Binder mutations against a Sphingomonas DUF6894 protein

The target is a DUF6894 domain-containing protein from Sphingomonas.

Target sequence: MQRYFFNVRDGASYLDAVGQEFASLADARAAAVRYAADVMRDETAALLSGEDWRVELVNEHGTIVFSIVVFTFAP

Starting minibinder sequence: SLRRRLLSKLRSMVKKRLAENGYGDAPVAIEFAPNSGTQVRFGREEIENPSKEELEAQEERILRVGLTVMSVIEEFLLQNPEFDKVDEDLNN

The predicted pose of the binder on its target:
């Protein structure tokens, strides 16, 4: 079990002070993506205005071990 | 390479799932980035002087497409734990 933190960046920083324990990095990455889906529910209006955001998965040593970054573009 | 194979697999999974859910025409771009990163870009329509209803409809569509994509990425990461190694290819 290792503790991971889910930080959100969208011009501001929303740091996770609690974290959550996972048995593997693969489980923690999947959880980070699920958290990103929750964030998306709150950020869709900003995303349409051209503001990107990301979720960073950070281990207990402070290292970013996964991130998911969300943008829009005009096709 | 491992990076290229995994990216192709993820893109294929996303395209298939979007089509199954009725979003086959949704413009979505997926890339890998340093530090085991994944970038997802959603196409938006440029609407001149959009009505409230047009804005709400675009928001709902992007949310539905985005939730679909996130569900696929979650499955991909669980099915492909070798994703841990994708940055090693970038550093060589």
């Amino acid at each position: 079990m290792q503790r991971y933190f889910f930080n959100v960046r969208d011009g501001a920083s929303y740091l996770d002070a609690v974290g959550q324990e996972f048995a593997s990095l693969a489980d923690a990455r999947a959880a980070a993506v699920r958290y990103a889906a929750d964030v998306m529910r709150d950020e869709t209006a900003a995303l349409l205005s051209g503001e990107d955001w990301r979720v960073e998965l950070v281990n207990e040593h402070g290292t970013i071990v996964f991130s998911i970054v969300v943008f829009t573009f005009a096709p | 390479s491992l990076r290229r194979r995994l990216l192709s697999k993820l893109r294929s999974m996303v395209k298939k799932r979007l089509a199954e859910n009725g979003y086959g025409d949704a413009p979505v771009a997926i890339e890998f980035a340093p530090n085991s990163g994944t970038q997802v870009r959603f196409g938006r329509e440029e609407i001149e002087n959009p009505s409230k209803e047009e804005l709400e409809a675009q928001e709902e569509r992007i949310l539905r497409v985005g939730l679909t994509v996130m569900s696929v990425i979650e499955e991909f990461l669980l099915q492909n734990p070798e994703f841990d190694k994708v940055d090693e290819d970038l550093n060589n």

All structures and binding outcomes here are computed predictions, and none has been checked by experiment.

With the starting sequence as the parent, what happens on mutating binder phenylalanine 83 to leucine? Phe83, in the third helix, rests against target Arg29 and Phe66.

Result: Predicted binding is essentially unchanged, and the parent is kept. Leu83 only grazes target Arg29, while binder Pro81 gains a backbone hydrogen bond to that arginine. The aromatic ring appears dispensable.

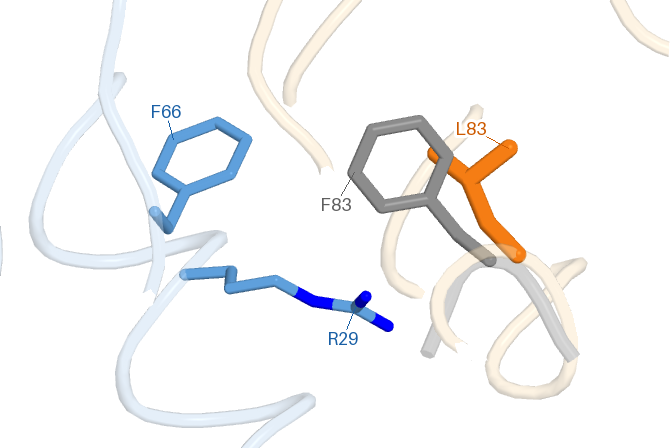
Phenylalanine 83 to leucine, with the old side chain in gray, the new one in orange, and target Arg29 and Phe66 in blue. Throughout, dashed lines are the polar contacts of just the one model drawn; some don't hold up in repeat predictions, and the text doesn't count them.

Binder Leu78, in the second helix, touches target Ala30. What is the effect of changing leucine 78 to phenylalanine?

Result: The mutation is predicted to be neutral and is not carried forward. Phe78 finds no lasting partner, and binder Glu74 also loses contact with target Ala30, which suggests that covering this small side chain contributes little.

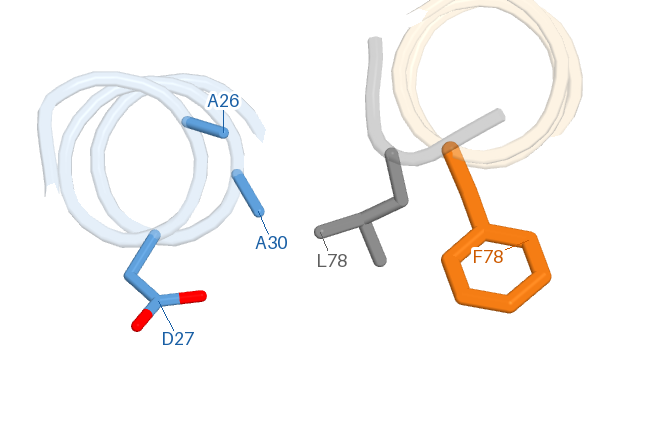
Leucine 78 to phenylalanine, shown with target Ala26, Asp27 and Ala30.

How does the design fare with phenylalanine 83 to aspartate, which puts a negative charge in place of the ring lying against target Arg29 and Phe66?

Result: The predicted effect is neutral, so the parent stays. Asp83 makes no consistent contact with the target, and it is binder Glu82 that forms a salt bridge with target Arg29. That pairing may offset the lost packing.

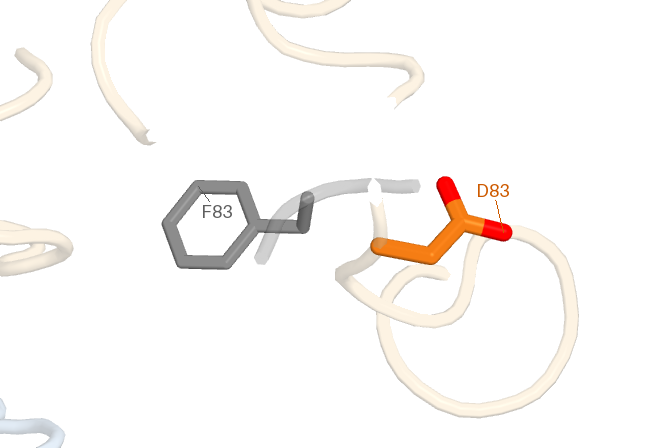
Phenylalanine 83 to aspartate, with the parent overlaid on the new pose and no target residue near enough to show.

What if the same contacts with target Arg29 and Phe66 are left to an uncharged polar group, by mutating phenylalanine 83 to asparagine?

Result: Predicted binding is about the same, and Phe83 is retained. Asn83 hydrogen bonds to target Arg29 and gives up the contact with Phe66. This position seems to accept polar and nonpolar side chains alike.

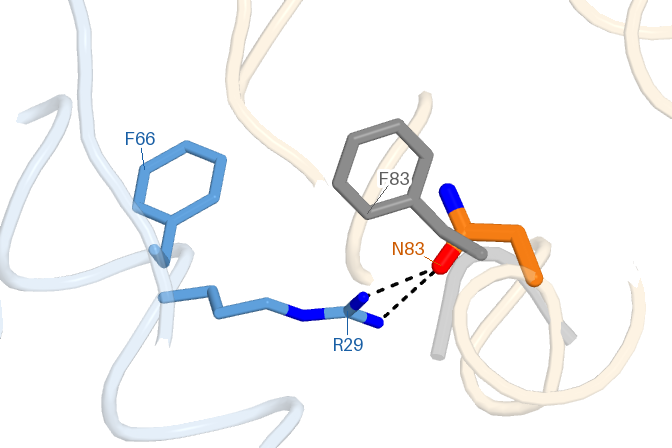
Phenylalanine 83 to asparagine, beside target Arg29 and Phe66.

In the binder's second helix, Glu59 lies against target Thr44, Ala45 and Leu48. What follows from changing glutamate 59 to phenylalanine?

Result: This design is a poorer predicted binder and is set aside. Phe59 meets target Thr44, Leu47 and Leu48, but the binder shifts. In its second strand, Thr38 loses a backbone hydrogen bond to target Val69, and Val40 gains one to target Ser67. A ring suits leucine neighbors chemically, but fitting it in probably disturbs the strand pairing.

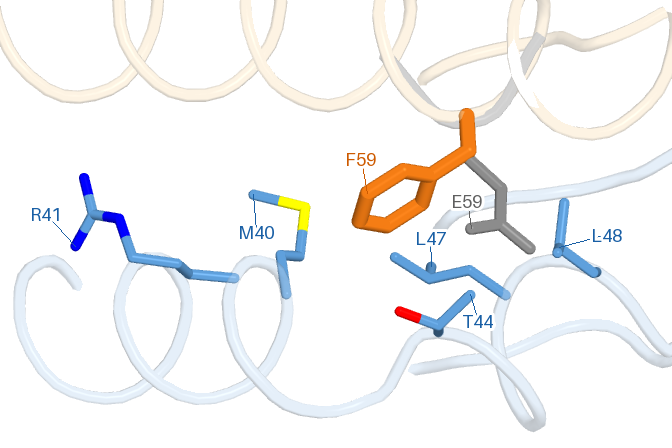
Glutamate 59 to phenylalanine, with the parent overlaid on the new pose, near target Met40, Arg41, Thr44, Leu47 and Leu48.

Does it matter if the binder's third helix carries proline 81 to glutamine? Pro81 makes only glancing contact with target Ala26 and Arg29.

Result: Predicted binding is effectively unchanged, and the parent stands. Gln81 settles against target Ala26. Elsewhere, binder Ile73 gains contact with target Ile68 while binder Ile62 parts from target Leu48, so small gains and losses may cancel.

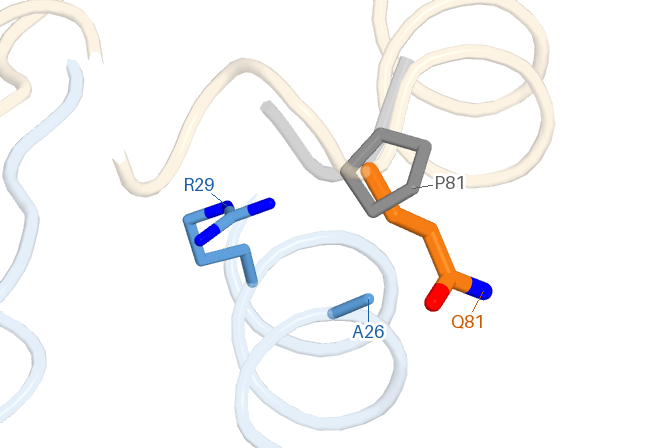
Proline 81 to glutamine, with target Ala26 and Arg29.

Binder Gln58, in the second helix, leans on target Leu48. What does mutating glutamine 58 to lysine do?

Result: The predicted effect is negative, and the mutation is dropped. Lys58 has no stable contact with the target, and the binder moves, losing the backbone bond from its Thr38 to target Val69 and gaining one from its Gly37 to target Ile64. A charge may be unwelcome beside leucine, though the local contacts do not explain so distant a rearrangement.

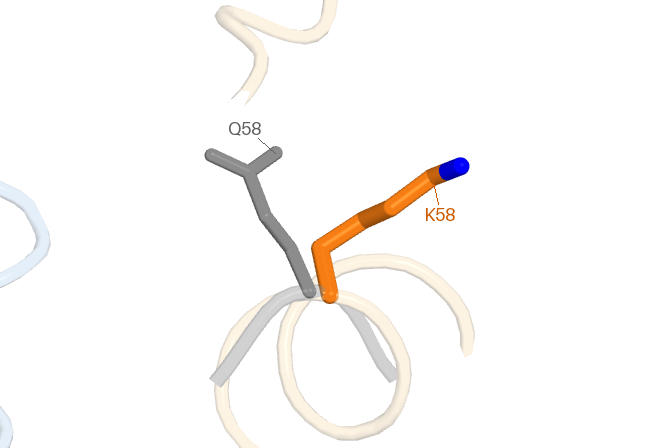
Glutamine 58 to lysine, with the parent superimposed on the new pose and no target residue within drawing range.

In the binder's second strand, Val40 touches target Ile68 and makes backbone hydrogen bonds with target Val69 and Phe71. How does valine 40 to tryptophan compare with the parent?

Result: Predicted binding is reduced, so valine stays. Trp40 keeps the backbone bonds and reaches target Met40 and Val70, but binder Phe42 loses its hold on those same residues. The bulky indole probably crowds out a neighbor that already fills this space well.

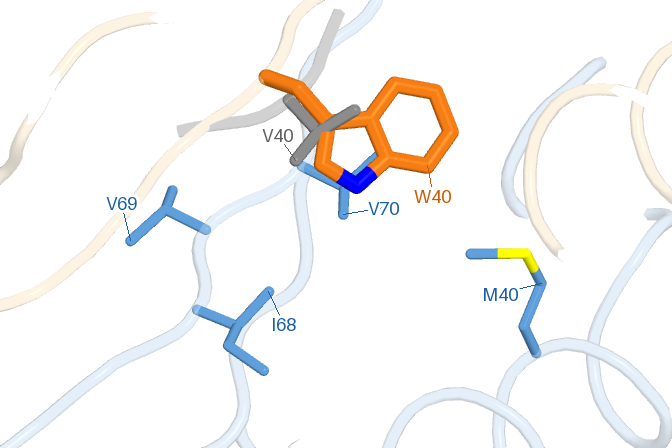
Valine 40 to tryptophan, among target Met40, Ile68, Val69 and Val70.

What comes of changing leucine 77 to lysine in the binder's second helix, where Leu77 sits against target Arg29 and Phe66?

Result: The change is predicted to be neutral, and the parent is kept. Lys77 loses the leucine's packing and brings its positive charge close to target Arg29, which would normally be unfavorable. The binder also adopts a different pose, and these contacts do not explain the lack of a penalty.

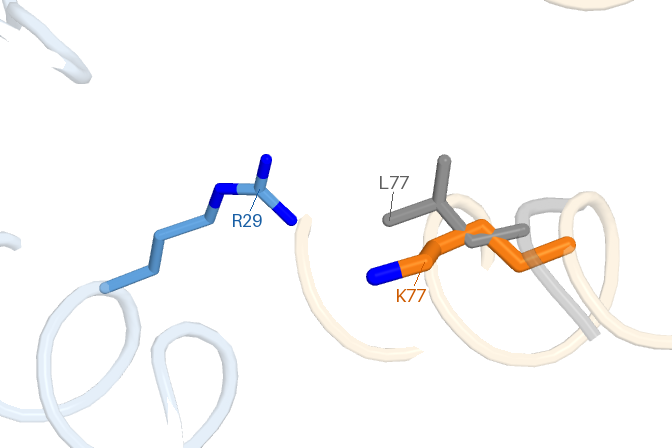
Leucine 77 to lysine near target Arg29, with the parent overlaid on the new pose.

Binder Glu45 lies in a loop and has no persistent contact with the target. What is the effect of glutamate 45 to glycine?

Result: This design is a comparable predicted binder and is not adopted. Gly45 just brushes target Pro75, while neighboring binder Arg44 gains a hydrogen bond to the backbone of target Thr72 and contact with Phe73. The glutamate apparently has little to lose.

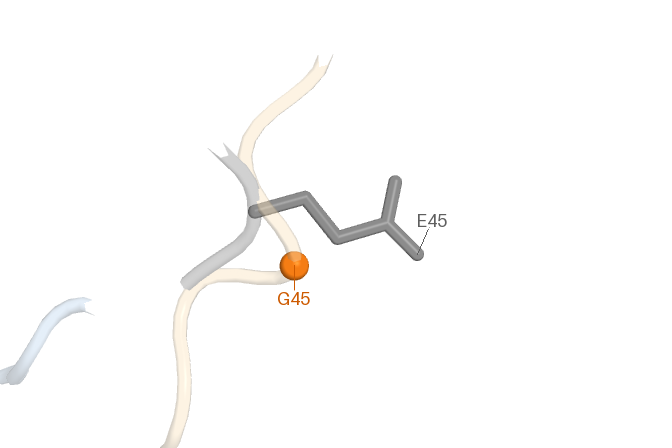
Glutamate 45 to glycine, with no target residue close enough to appear.

Another binder loop residue, Ser36, lightly touches target Val65, Phe66 and Ser67. What happens with serine 36 to asparagine?

Result: The predicted effect is neutral, and serine remains. Asn36 skims the same residues, so exchanging one small polar side chain for another seems to offer the target nothing new.

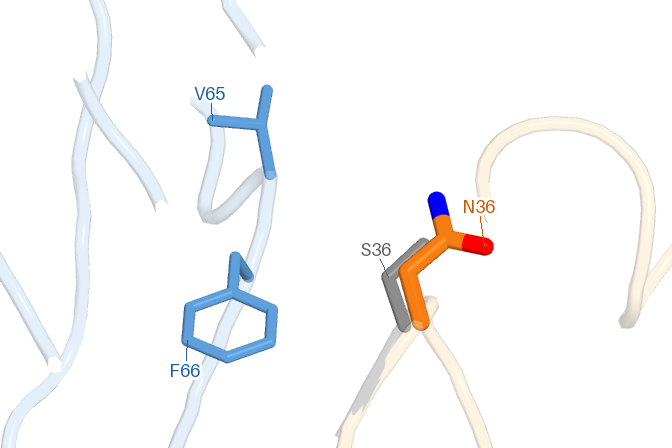
Serine 36 to asparagine, alongside target Val65 and Phe66.

Binder Phe42, in the second strand, lays its ring on target Met40 and Val70 while its backbone bonds to target Phe71 and Phe73. How does phenylalanine 42 to serine fare?

Result: The mutation is predicted to be deleterious and is discarded. Ser42 preserves the backbone bonds but not the side-chain packing, and binder Arg44 loses its hydrogen bond to target Thr72. Strand pairing alone seems unable to make up for the missing hydrophobic cover.

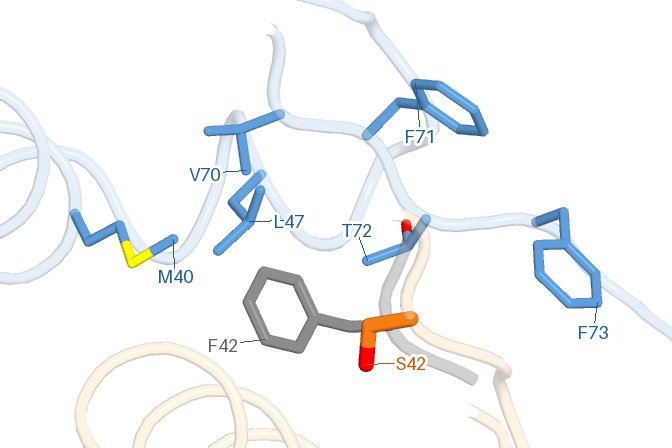
Phenylalanine 42 to serine, with target Met40, Leu47, Val70, Phe71, Thr72 and Phe73.

On the same binder strand, Thr38 makes backbone hydrogen bonds with target Ser67 and Val69. What does threonine 38 to isoleucine do?

Result: Predicted binding is improved, and this design becomes the parent. Ile38 keeps the backbone bonds and adds side-chain contact with target Phe66. Both threonine and isoleucine are beta-branched and suit a strand, so the gain likely comes from presenting a larger, fully nonpolar surface to the aromatic ring.

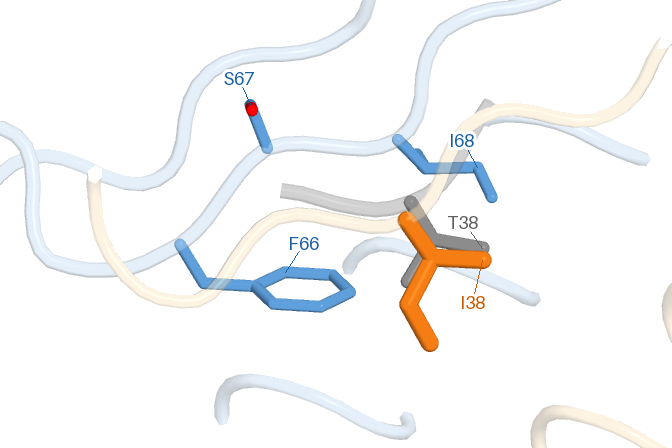
Threonine 38 to isoleucine, next to target Phe66, Ser67 and Ile68.

With Ile38 in place, what follows from mutating leucine 77 to histidine? Binder Leu77 still contacts target Arg29 and Phe66.

Result: Predicted binding is about the same, and leucine is retained. His77 keeps both partners, reaches target Ala30 and hydrogen bonds to target Arg29. The new bond may do no more than repay the cost of taking polar groups out of water.

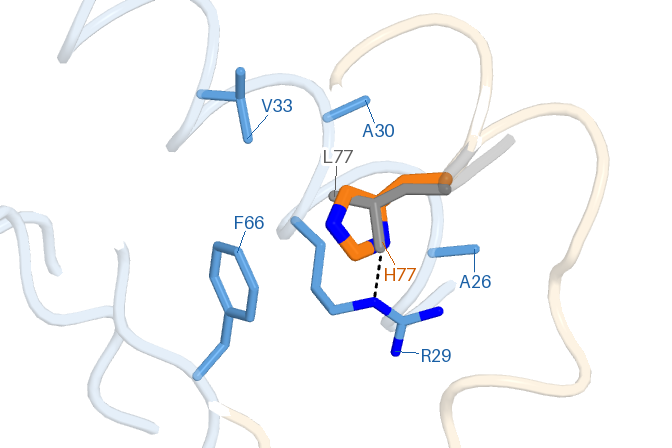
Leucine 77 to histidine, among target Ala26, Arg29, Ala30, Val33 and Phe66.

How does this parent respond to phenylalanine 83 to isoleucine, which replaces the ring resting on target Arg29 and Phe66 with a branched aliphatic group?

Result: The mutation is predicted to be neutral and is left behind. Ile83 has only faint contact with target Arg29, while binder Asn35 picks up target Ile64. As with leucine, aspartate and asparagine, the outcome suggests that little depends on this side chain.

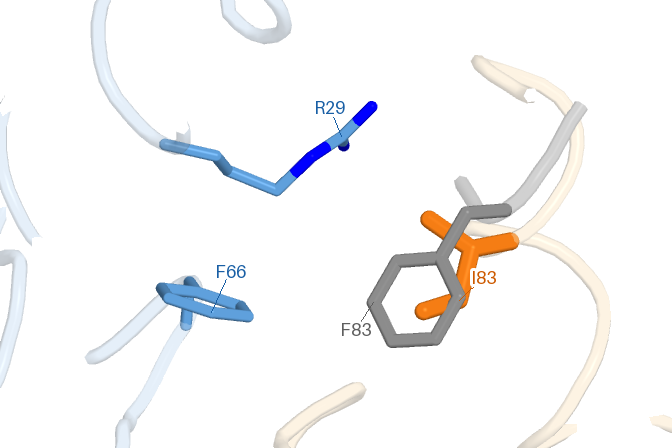
Phenylalanine 83 to isoleucine, shown with target Arg29 and Phe66.

Binder Leu63, in the second helix, presses against target Met40 and Arg41. What is the effect of leucine 63 to phenylalanine?

Result: The design is a better predicted binder and becomes the parent, carrying both Ile38 and Phe63. The ring meets the same target residues as the leucine. Nearby, binder Glu60 gains a salt bridge with target Arg41 and binder Ile62 reaches target Thr44, although binder Phe42 loses target Met40. A broad ring plausibly covers the methionine and the arginine's nonpolar stem more fully, and the salt bridge may help too.

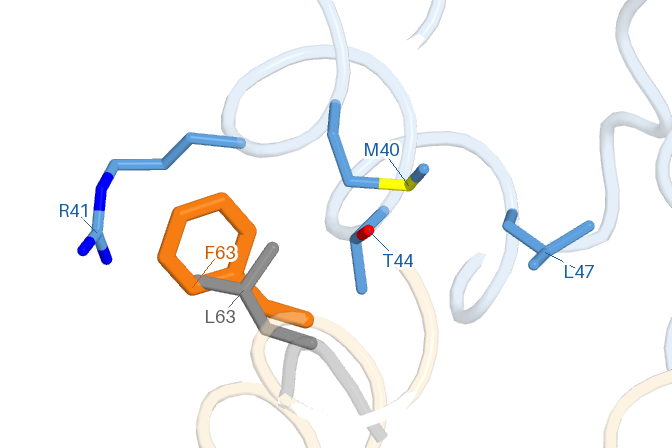
Leucine 63 to phenylalanine, with target Met40, Arg41, Thr44 and Leu47.

Further along that helix, binder Met70 nestles among target Val33, Ala36, Ala37, Met40 and Ile68. What happens on changing methionine 70 to phenylalanine?

Result: The predicted effect is negative, so methionine stays. Phe70 keeps all those partners and adds target Trp53 and Val70. Meanwhile, binder Arg44 loses its hydrogen bond to the backbone of target Leu48, and binder Leu67 parts from target Met40. The contacts give no clear explanation, but a rigid ring may fit this site less comfortably than a flexible chain.

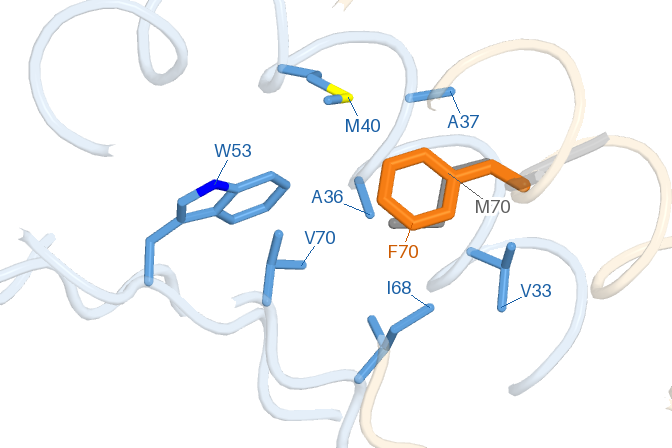
Methionine 70 to phenylalanine, surrounded by target Val33, Ala36, Ala37, Met40, Trp53, Ile68 and Val70.

The binder's own Arg41, in its second strand, lies across target Phe71 and Phe73. What comes of mutating arginine 41 to glycine?

Result: Predicted binding is essentially unchanged, and the parent is kept. Gly41 scarcely reaches either ring, but binder Ala29 gains contact with target Phe73, which may partly stand in for the missing side chain.

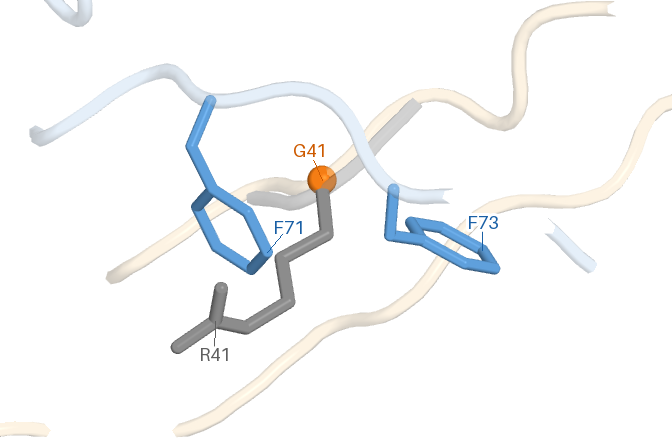
Arginine 41 to glycine, beside target Phe71 and Phe73.

The best design of the series combines threonine 38 to isoleucine with leucine 63 to phenylalanine. It is a far better predicted binder than the starting design, and its interface is modelled with confidence.

Final sequence: SLRRRLLSKLRSMVKKRLAENGYGDAPVAIEFAPNSGIQVRFGREEIENPSKEELEAQEERIFRVGLTVMSVIEEFLLQNPEFDKVDEDLNN

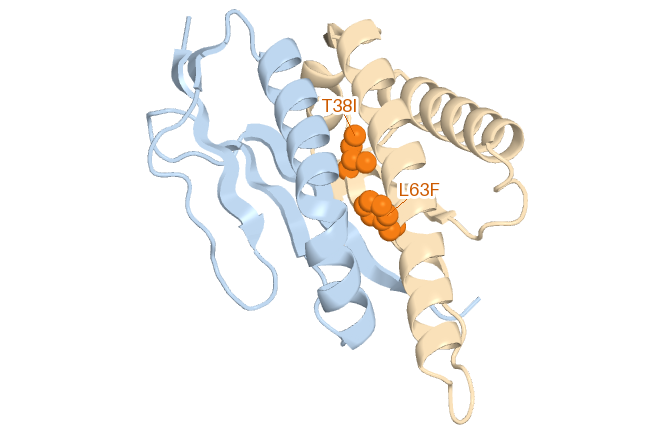
The whole final complex, with the target in pale blue, the binder in pale orange, and the changed side chains, Ile38 and Phe63, as orange spheres.

Against this target, the predictions favor a binder strand whose positions 38, 40 and 42 pair through the backbone with target Ser67, Val69, Phe71 and Phe73. They prefer nonpolar, branched isoleucine at 38 against target Phe66, compact valine at 40, and a large hydrophobic residue such as phenylalanine at 42 over target Val70. In the binder's second helix, they favor an aromatic ring at 63 against target Met40 and Arg41, and flexible methionine at 70 between the target's helix and strand. Binder Glu60, Glu74 and Asp84 form modelled salt bridges with target Arg41, Arg34 and Arg29, respectively, though none of these acidic residues is tested by mutation.

Binder positions 36, 41, 45, 77, 78, 81 and 83 tolerate the substitutions tried without predicted gain. The predictions argue against bulky rings at 40 and 70, a small polar residue at 42, and lysine at 58 or phenylalanine at 59, each of which comes with a shifted pose and altered strand pairing.